The starting design is a 123-residue nanobody (VHH) that finds no reliable resting place on its target, a bacterial HicB family antitoxin from a type II toxin-antitoxin system. All structures and outcomes here come from comparing computed models, and none is measured.

The target sequence, which may be one domain of the protein, is: MNREYTAVIKEIDDWWVGWIEEVPGVNCQEKTYEELKETLEITLKEALEFNRQDALTSAVSGYKEEKIAL

The starting nanobody is: EVQLVESGGGLVQPGRSLTLSCAASGFTFSPPVMGWYRQAPGKQRELVAAINIGGTYYADSVKGRFTISRDNAKNSIYLQMNSLRPEDTALYYCAKPGKRSVITGNPEYYDYWGQGTQVTVSS

Structure prediction before any mutation:
Amino acid sequence: MNREYTAVIKEIDDWWVGWIEEVPGVNCQEKTYEELKETLEITLKEALEFNRQDALTSAVSGYKEEKIAL
Amino acid sequence: EVQLVESGGGLVQPGRSLTLSCAASGFTFSPPVMGWYRQAPGKQRELVAAINIGGTYYADSVKGRFTISRDNAKNSIYLQMNSLRPEDTALYYCAKPGKRSVITGNPEYYDYWGQGTQVTVSS
């Protein structure tokens, strides 16, 4: 529906690890593939909101938000 | 009970090195999902480095200067900090996630924190 993101997923020993190509700092480790996918989805959503809030905190005040199309 | 205890902080001159240690207990340390955060005065906590079974992860500001490592036998992780700069001055925390085993810049995912060890880089 909205933006799509690309997960890189690996199995190492009995663990599943993954991260999001487009968003640094979203890295997950779970025992099963299904748990990993769920954790990636949840963590990605929250990381995007956290990164937005962090950027606004750094700007402090007097800022404006505008979308930039690629 | 999960406990994390940091050590190794101090006052150092720019360009010098420090090694931070985090001793962990109260959970199975294999494989750990843990990280180092820091908080400078007046700033929010930020992820510095983290480790999981898939590898190591670094903030852009410390890549090439800082190295995270682990010793599973000692239930410990370490942060080797080289080429220290005044902007690295902060209280450094060891952290472990709660329910979900994630490495993220969002501190709300981390249920367990140490008390922090102070690193001050000054002339």

Residues are numbered sequentially along each chain, not by an antibody scheme. Each trial modifies the best design so far, the incumbent, and is judged against it.

The first trial makes R100L in CDR3, and predicted affinity stays level. The leucine lies against the target's Thr39, but exchanging a charged side chain for this nonpolar contact brings no evident advantage. The starting design remains the incumbent.

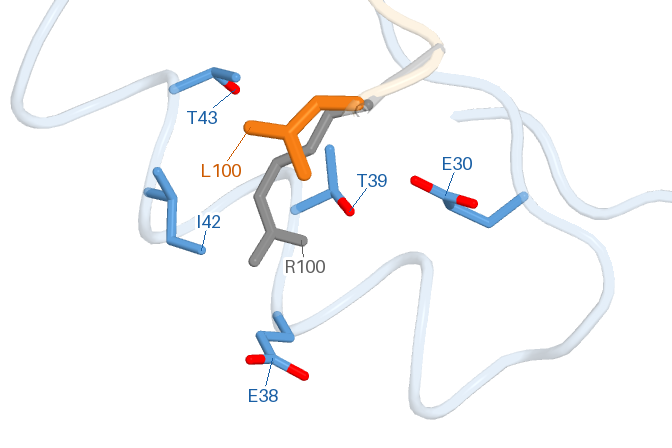
R100L is shown near target residues Glu30, Thr39 and Thr43, with the old side chain gray, the new one orange and the target's residues blue. Each close-up shows one of several predicted models, with close polar atoms joined by dashes; some don't hold up in repeat predictions, and the text doesn't count them.

The second trial, R100Q, is a probable wash. Glutamine removes the charge while staying polar, and the nanobody's placement is still unresolved. The substitution is dropped.

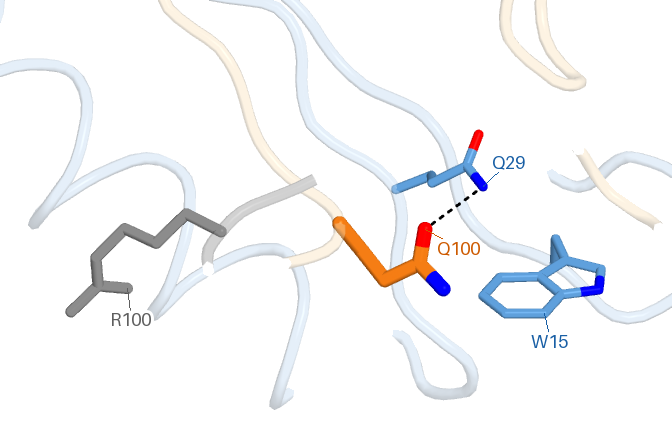
R100Q is shown with the target's Trp15 and Gln29, the old binder laid onto the new pose.

The third trial pairs V33L in CDR1 with R100L, and the variant is predicted to perform on par with the incumbent. With no dependable pose, neither leucine can be assigned a partner, and neither is kept.

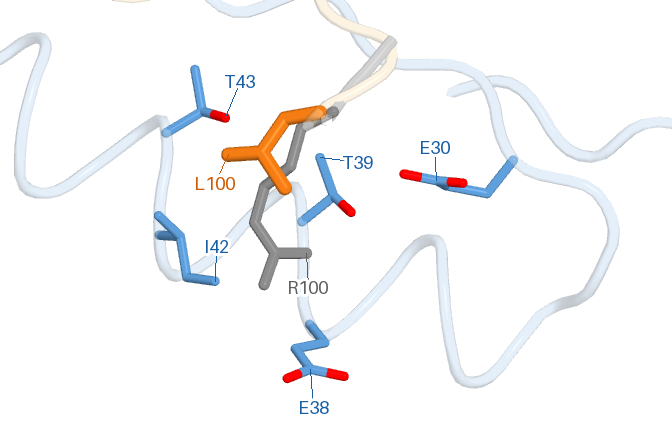
R100L is shown with the target's Glu30, Glu38, Thr39, Ile42 and Thr43.

The fourth trial combines G54A in CDR2 with I103V and G105Q in CDR3, and predicted affinity rises. A defined pose emerges: the binder's Ala54 rests on the target's Val17, Val103 forms a backbone-to-backbone hydrogen bond with the target's Asn27, and Gln105 grazes the target's Phe50. Replacing two glycines may restrain the loops while adding surface for contact, although no single substitution can be credited. All three are carried forward.

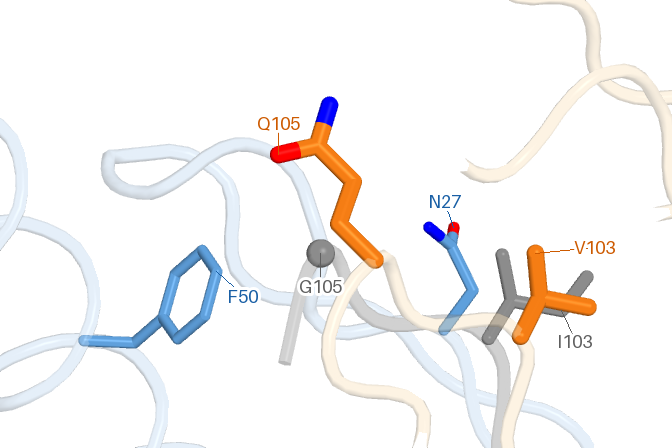
I103V and G105Q are shown with the target's Asn27 and Phe50.

The fifth trial, S30Y with N52H and N106H, is a probable impairment. In the incumbent, Ser30 and Asn52 lightly brush the target's Trp15 and Gln29, respectively, and Asn106 lies against its Phe50. With rings at all three positions, the pose becomes uncertain. The added bulk may not fit at one or more of them, and the set is discarded.

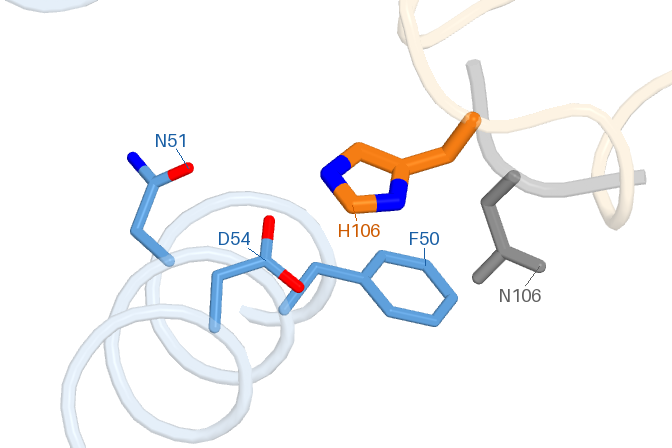
N106H is shown with the target's Phe50, Asn51 and Asp54.

The sixth trial makes N52S and I53L in CDR2, and the variant is predicted to perform worse than the incumbent. Whereas Asn52 only skims the target, Ile53 nestles against the target's Ile12, Trp15 and Gln29 and hydrogen-bonds to that glutamine through its backbone. The variant has no settled pose. Leucine branches farther from the backbone and may fit this patch poorly, but position 52 also changes in the preceding trial and remains a suspect. Neither substitution is kept.

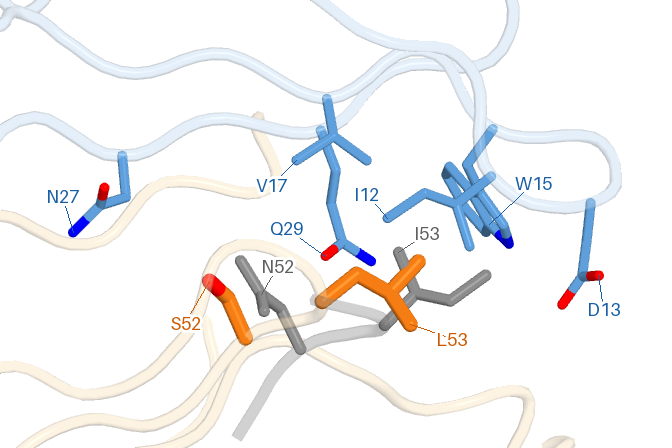
I53L and N52S are shown with target residues including Ile12, Trp15 and Gln29.

The seventh trial makes T104I in CDR3, and predicted affinity rises. Thr104 hardly reaches the target's Gly25, whereas Ile104 forms a backbone-to-backbone hydrogen bond with it and packs against the target's Asn27. Isoleucine keeps threonine's β-branching but replaces the hydroxyl with a larger nonpolar group, which plausibly seats the loop more closely. The pose also shifts. The binder's Arg100 now lies along the target's Trp15 and Gln29 and forms a salt bridge with its Glu30. Meanwhile, the binder's Val33 leaves Gln29, and its Ile53 loses both the Trp15 contact and the bond to Gln29. T104I joins the incumbent.

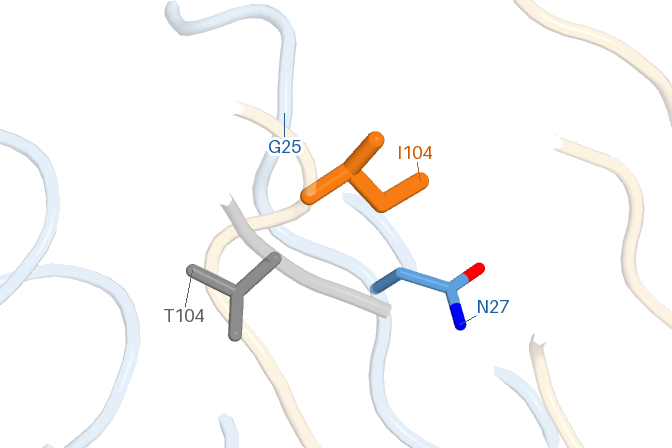
T104I is shown with the target's Gly25 and Asn27.

The eighth trial returns to R100L, now a probable improvement. Leucine keeps the packing against the target's Trp15 and Gln29, while giving up arginine's salt bridge to Glu30 and its hydrogen bond to the Gln29 backbone. A compact nonpolar side chain may suit the tryptophan surface better than a flexible, charged one that is costly to strip of water. The same substitution is neutral in the starting design, so its value appears to depend on the pose established since. It is carried forward.

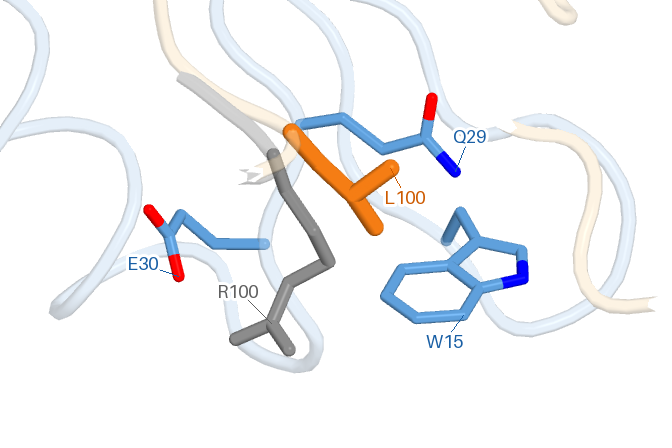
R100L is shown with the target's Trp15, Gln29 and Glu30.

The ninth trial makes P31T and P32A in CDR1, and the variant is predicted to outperform the incumbent. Pro31 makes only glancing contact with the target's Trp15 and Gln29; Thr31 packs against the tryptophan and hydrogen-bonds to the glutamine through its backbone. Position 32 has no lasting target contact before or after. Elsewhere, the binder's Ile53 gains contact with the target's Val17, and its Tyr57 with the target's Pro24. Removing consecutive prolines may let CDR1 adopt a more suitable shape. Both substitutions are kept.

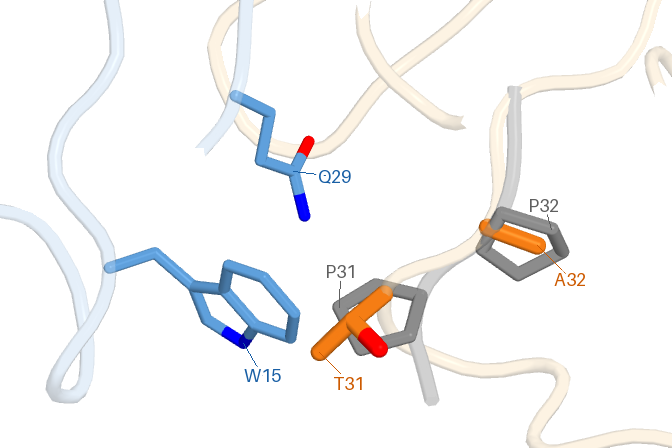
P31T and P32A are shown with the target's Trp15 and Gln29.

The tenth trial makes the reversion T31P, and predicted affinity stays level. With Ala32 beside it, proline makes the same contacts as threonine, packing against the target's Trp15 and bonding through its backbone to the target's Gln29. This points to P32A as the source of the preceding gain, presumably acting through loop conformation. The incumbent retains Thr31.

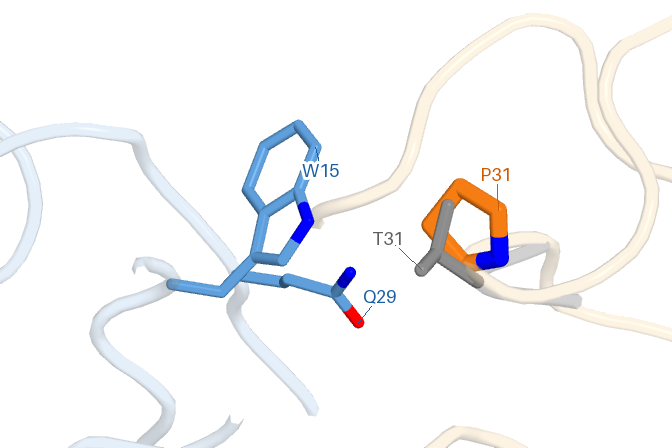
T31P is shown with the target's Trp15 and Gln29.

The eleventh trial, Y57V in CDR2, is predicted to make little difference. Tyrosine lies over the target's loop residues Pro24 and Gly25, while the shorter valine makes no persistent contact. That packing therefore seems to contribute little, although Tyr57 stays in the incumbent.

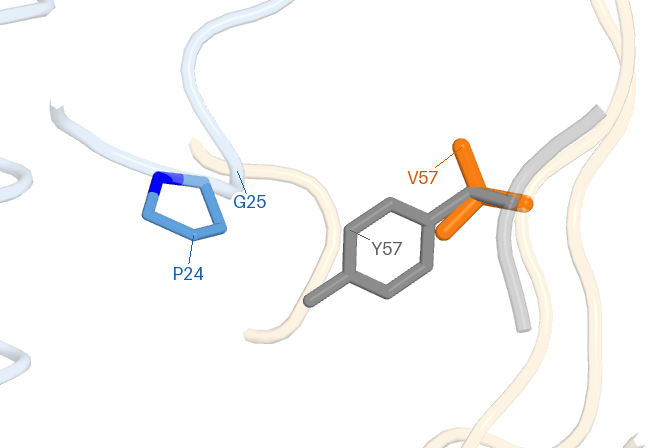
Y57V is shown with the target's Pro24 and Gly25.

The twelfth trial combines L100I, N106D and Y109R in CDR3, and the variant is predicted to fare worse than the incumbent. Ile100 still meets the target's Gln29 and gains a backbone hydrogen bond to its Asn27, but loses its Trp15. Asp106 stays against the target's Phe50, and Arg109 replaces tyrosine's hydrogen bond to the target's Glu46 with packing and a salt bridge. The binder's Asn52 also gains a bond to Asn27, while its Tyr57 leaves the target's Pro24 and its Gln105 loses a bond to the target's Asn51. Lost tryptophan packing or a negative charge beside an aromatic ring could be responsible, but the causes cannot be separated. The set is discarded.

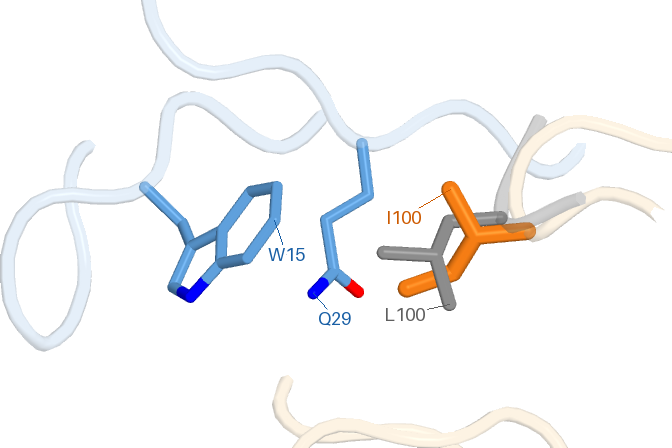
L100I is shown with the target's Trp15 and Gln29.

The thirteenth trial makes I53V, and predicted affinity falls. In the incumbent, Ile53 touches the target's strand residues Ile12, Trp15, Val17 and Gln29. Valine instead meets the target's Trp19, as does the binder's neighbouring Ala54. Although only one carbon smaller, valine apparently cannot fill the original patch, and the new contacts do not compensate. Ile53 is retained.

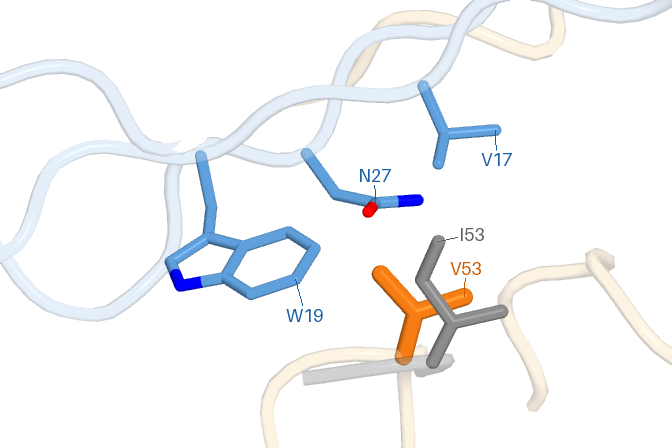
I53V is shown with the target's Val17, Trp19 and Asn27, the old binder laid onto the new pose.

The fourteenth trial, the reversion I104T, is a probable impairment, and a large one. Ile104 pairs its backbone with the target's Gly25 and packs against both Gly25 and Asn27; with threonine, the nanobody can no longer be placed reliably. Together with the seventh trial, this suggests that the nonpolar side chain anchors CDR3 and that the intervening gains depend on it. Ile104 stays.

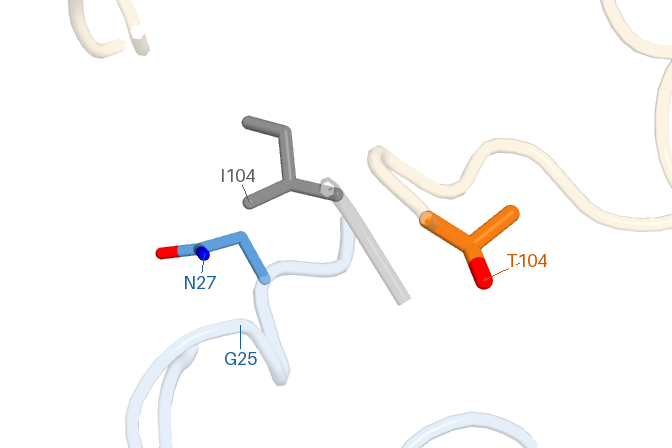
I104T is shown with the target's Gly25 and Asn27.

The fifteenth trial pairs T31V with Y109I, and the variant is predicted to perform below the incumbent. Val31 preserves the contacts with the target's Trp15 and Gln29, but Ile109, lacking tyrosine's reach and hydroxyl, loses the bond to the target's Glu46 and finds no stable partner. The binder's Asn52 and Val103 gain contacts with the target's Asn27 and Phe50, respectively, while its Tyr57 leaves the target's Pro24. The contacts make Y109I the likelier cause, though it is not tested alone. Neither substitution is kept.

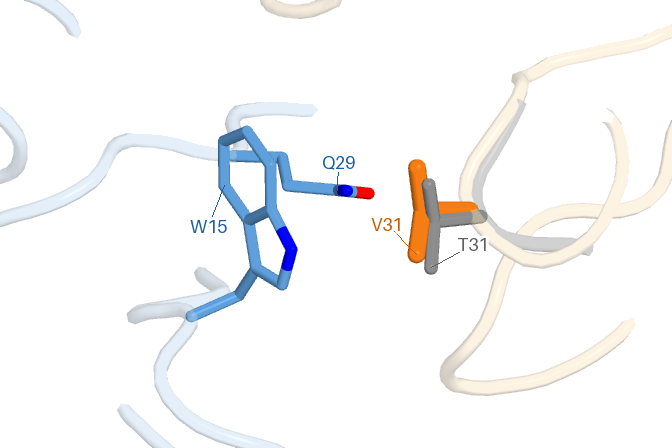
T31V is shown with the target's Trp15 and Gln29.

The sixteenth trial makes I53N, and predicted affinity falls. Asparagine hydrogen-bonds to the target's Gln29 but gives up isoleucine's packing across Ile12, Trp15, Val17 and Gln29. The binder's Asn52 gains a bond to the target's Asn27 and Ala54 reaches its Trp19, while the binder's Ser101 loses a bond to the target's Glu30. A polar amide seems a poor exchange for hydrocarbon on this largely nonpolar patch, and the incumbent stands.

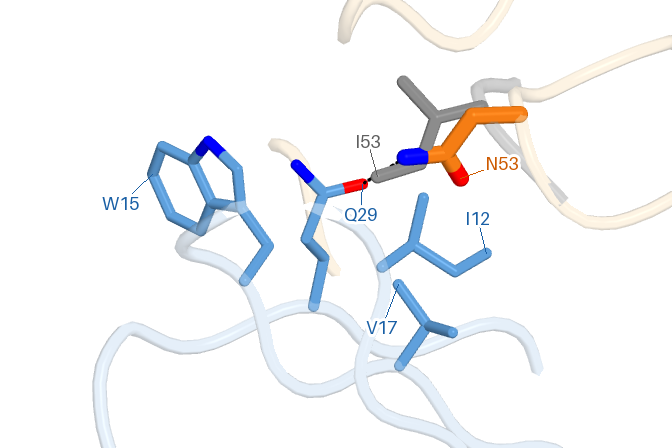
I53N is shown with the target's Ile12, Trp15, Val17 and Gln29.

The best design overall is thus that of the ninth trial, carrying P31T, P32A, G54A, R100L, I103V, T104I and G105Q. It has a confidently modelled interface and is predicted to perform far better than the starting design.

Its sequence is: EVQLVESGGGLVQPGRSLTLSCAASGFTFSTAVMGWYRQAPGKQRELVAAINIAGTYYADSVKGRFTISRDNAKNSIYLQMNSLRPEDTALYYCAKPGKLSVVIQNPEYYDYWGQGTQVTVSS

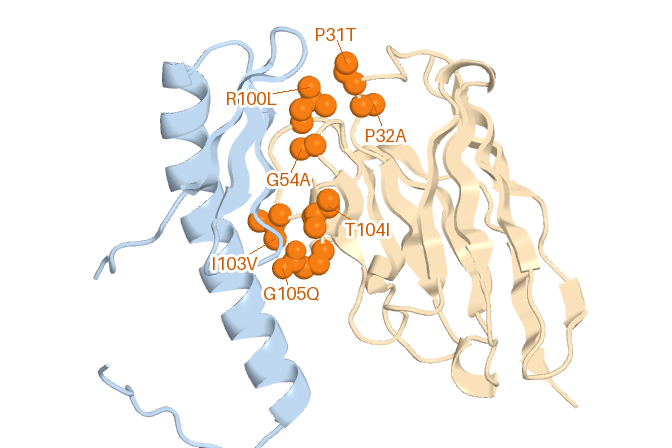
The whole final complex is shown with the target pale blue, the binder pale orange and the side chains that differ from the start as orange spheres.

Against this target, the predictions favor well-fitted nonpolar side chains supported by backbone hydrogen bonds. In CDR3, the backbones of Val102 and Ile104 pair with those of the target's Asn27 and Gly25, and isoleucine is strongly preferred to threonine at binder position 104. Around the target's Trp15 and Gln29, the favored binder residues are leucine at 100 and isoleucine at 53, the latter also covering the target's Ile12 and Val17. On the target's helical surface, the binder's Val103 meets Glu46 and Ala47, and its residues 105 to 107 gather around Phe50. The binder's Ser101, Gln105 and Tyr109 supply uncharged hydrogen-bonding partners for the target's Glu30, Asn51 and Glu46, respectively, although their individual worth is untested.

In CDR1, alanine appears preferable to proline at 32, while 31 accepts threonine or proline; position 57 in CDR2 tolerates valine. The predictions disfavor threonine at 104 and a shorter or polar side chain at 53, and they give more tentative grounds, from combined substitutions only, for leaving Asn52, Asn106 and Tyr109 alone. They give no support to trading nonpolar packing around the target's Trp15 for an added hydrogen bond or salt bridge.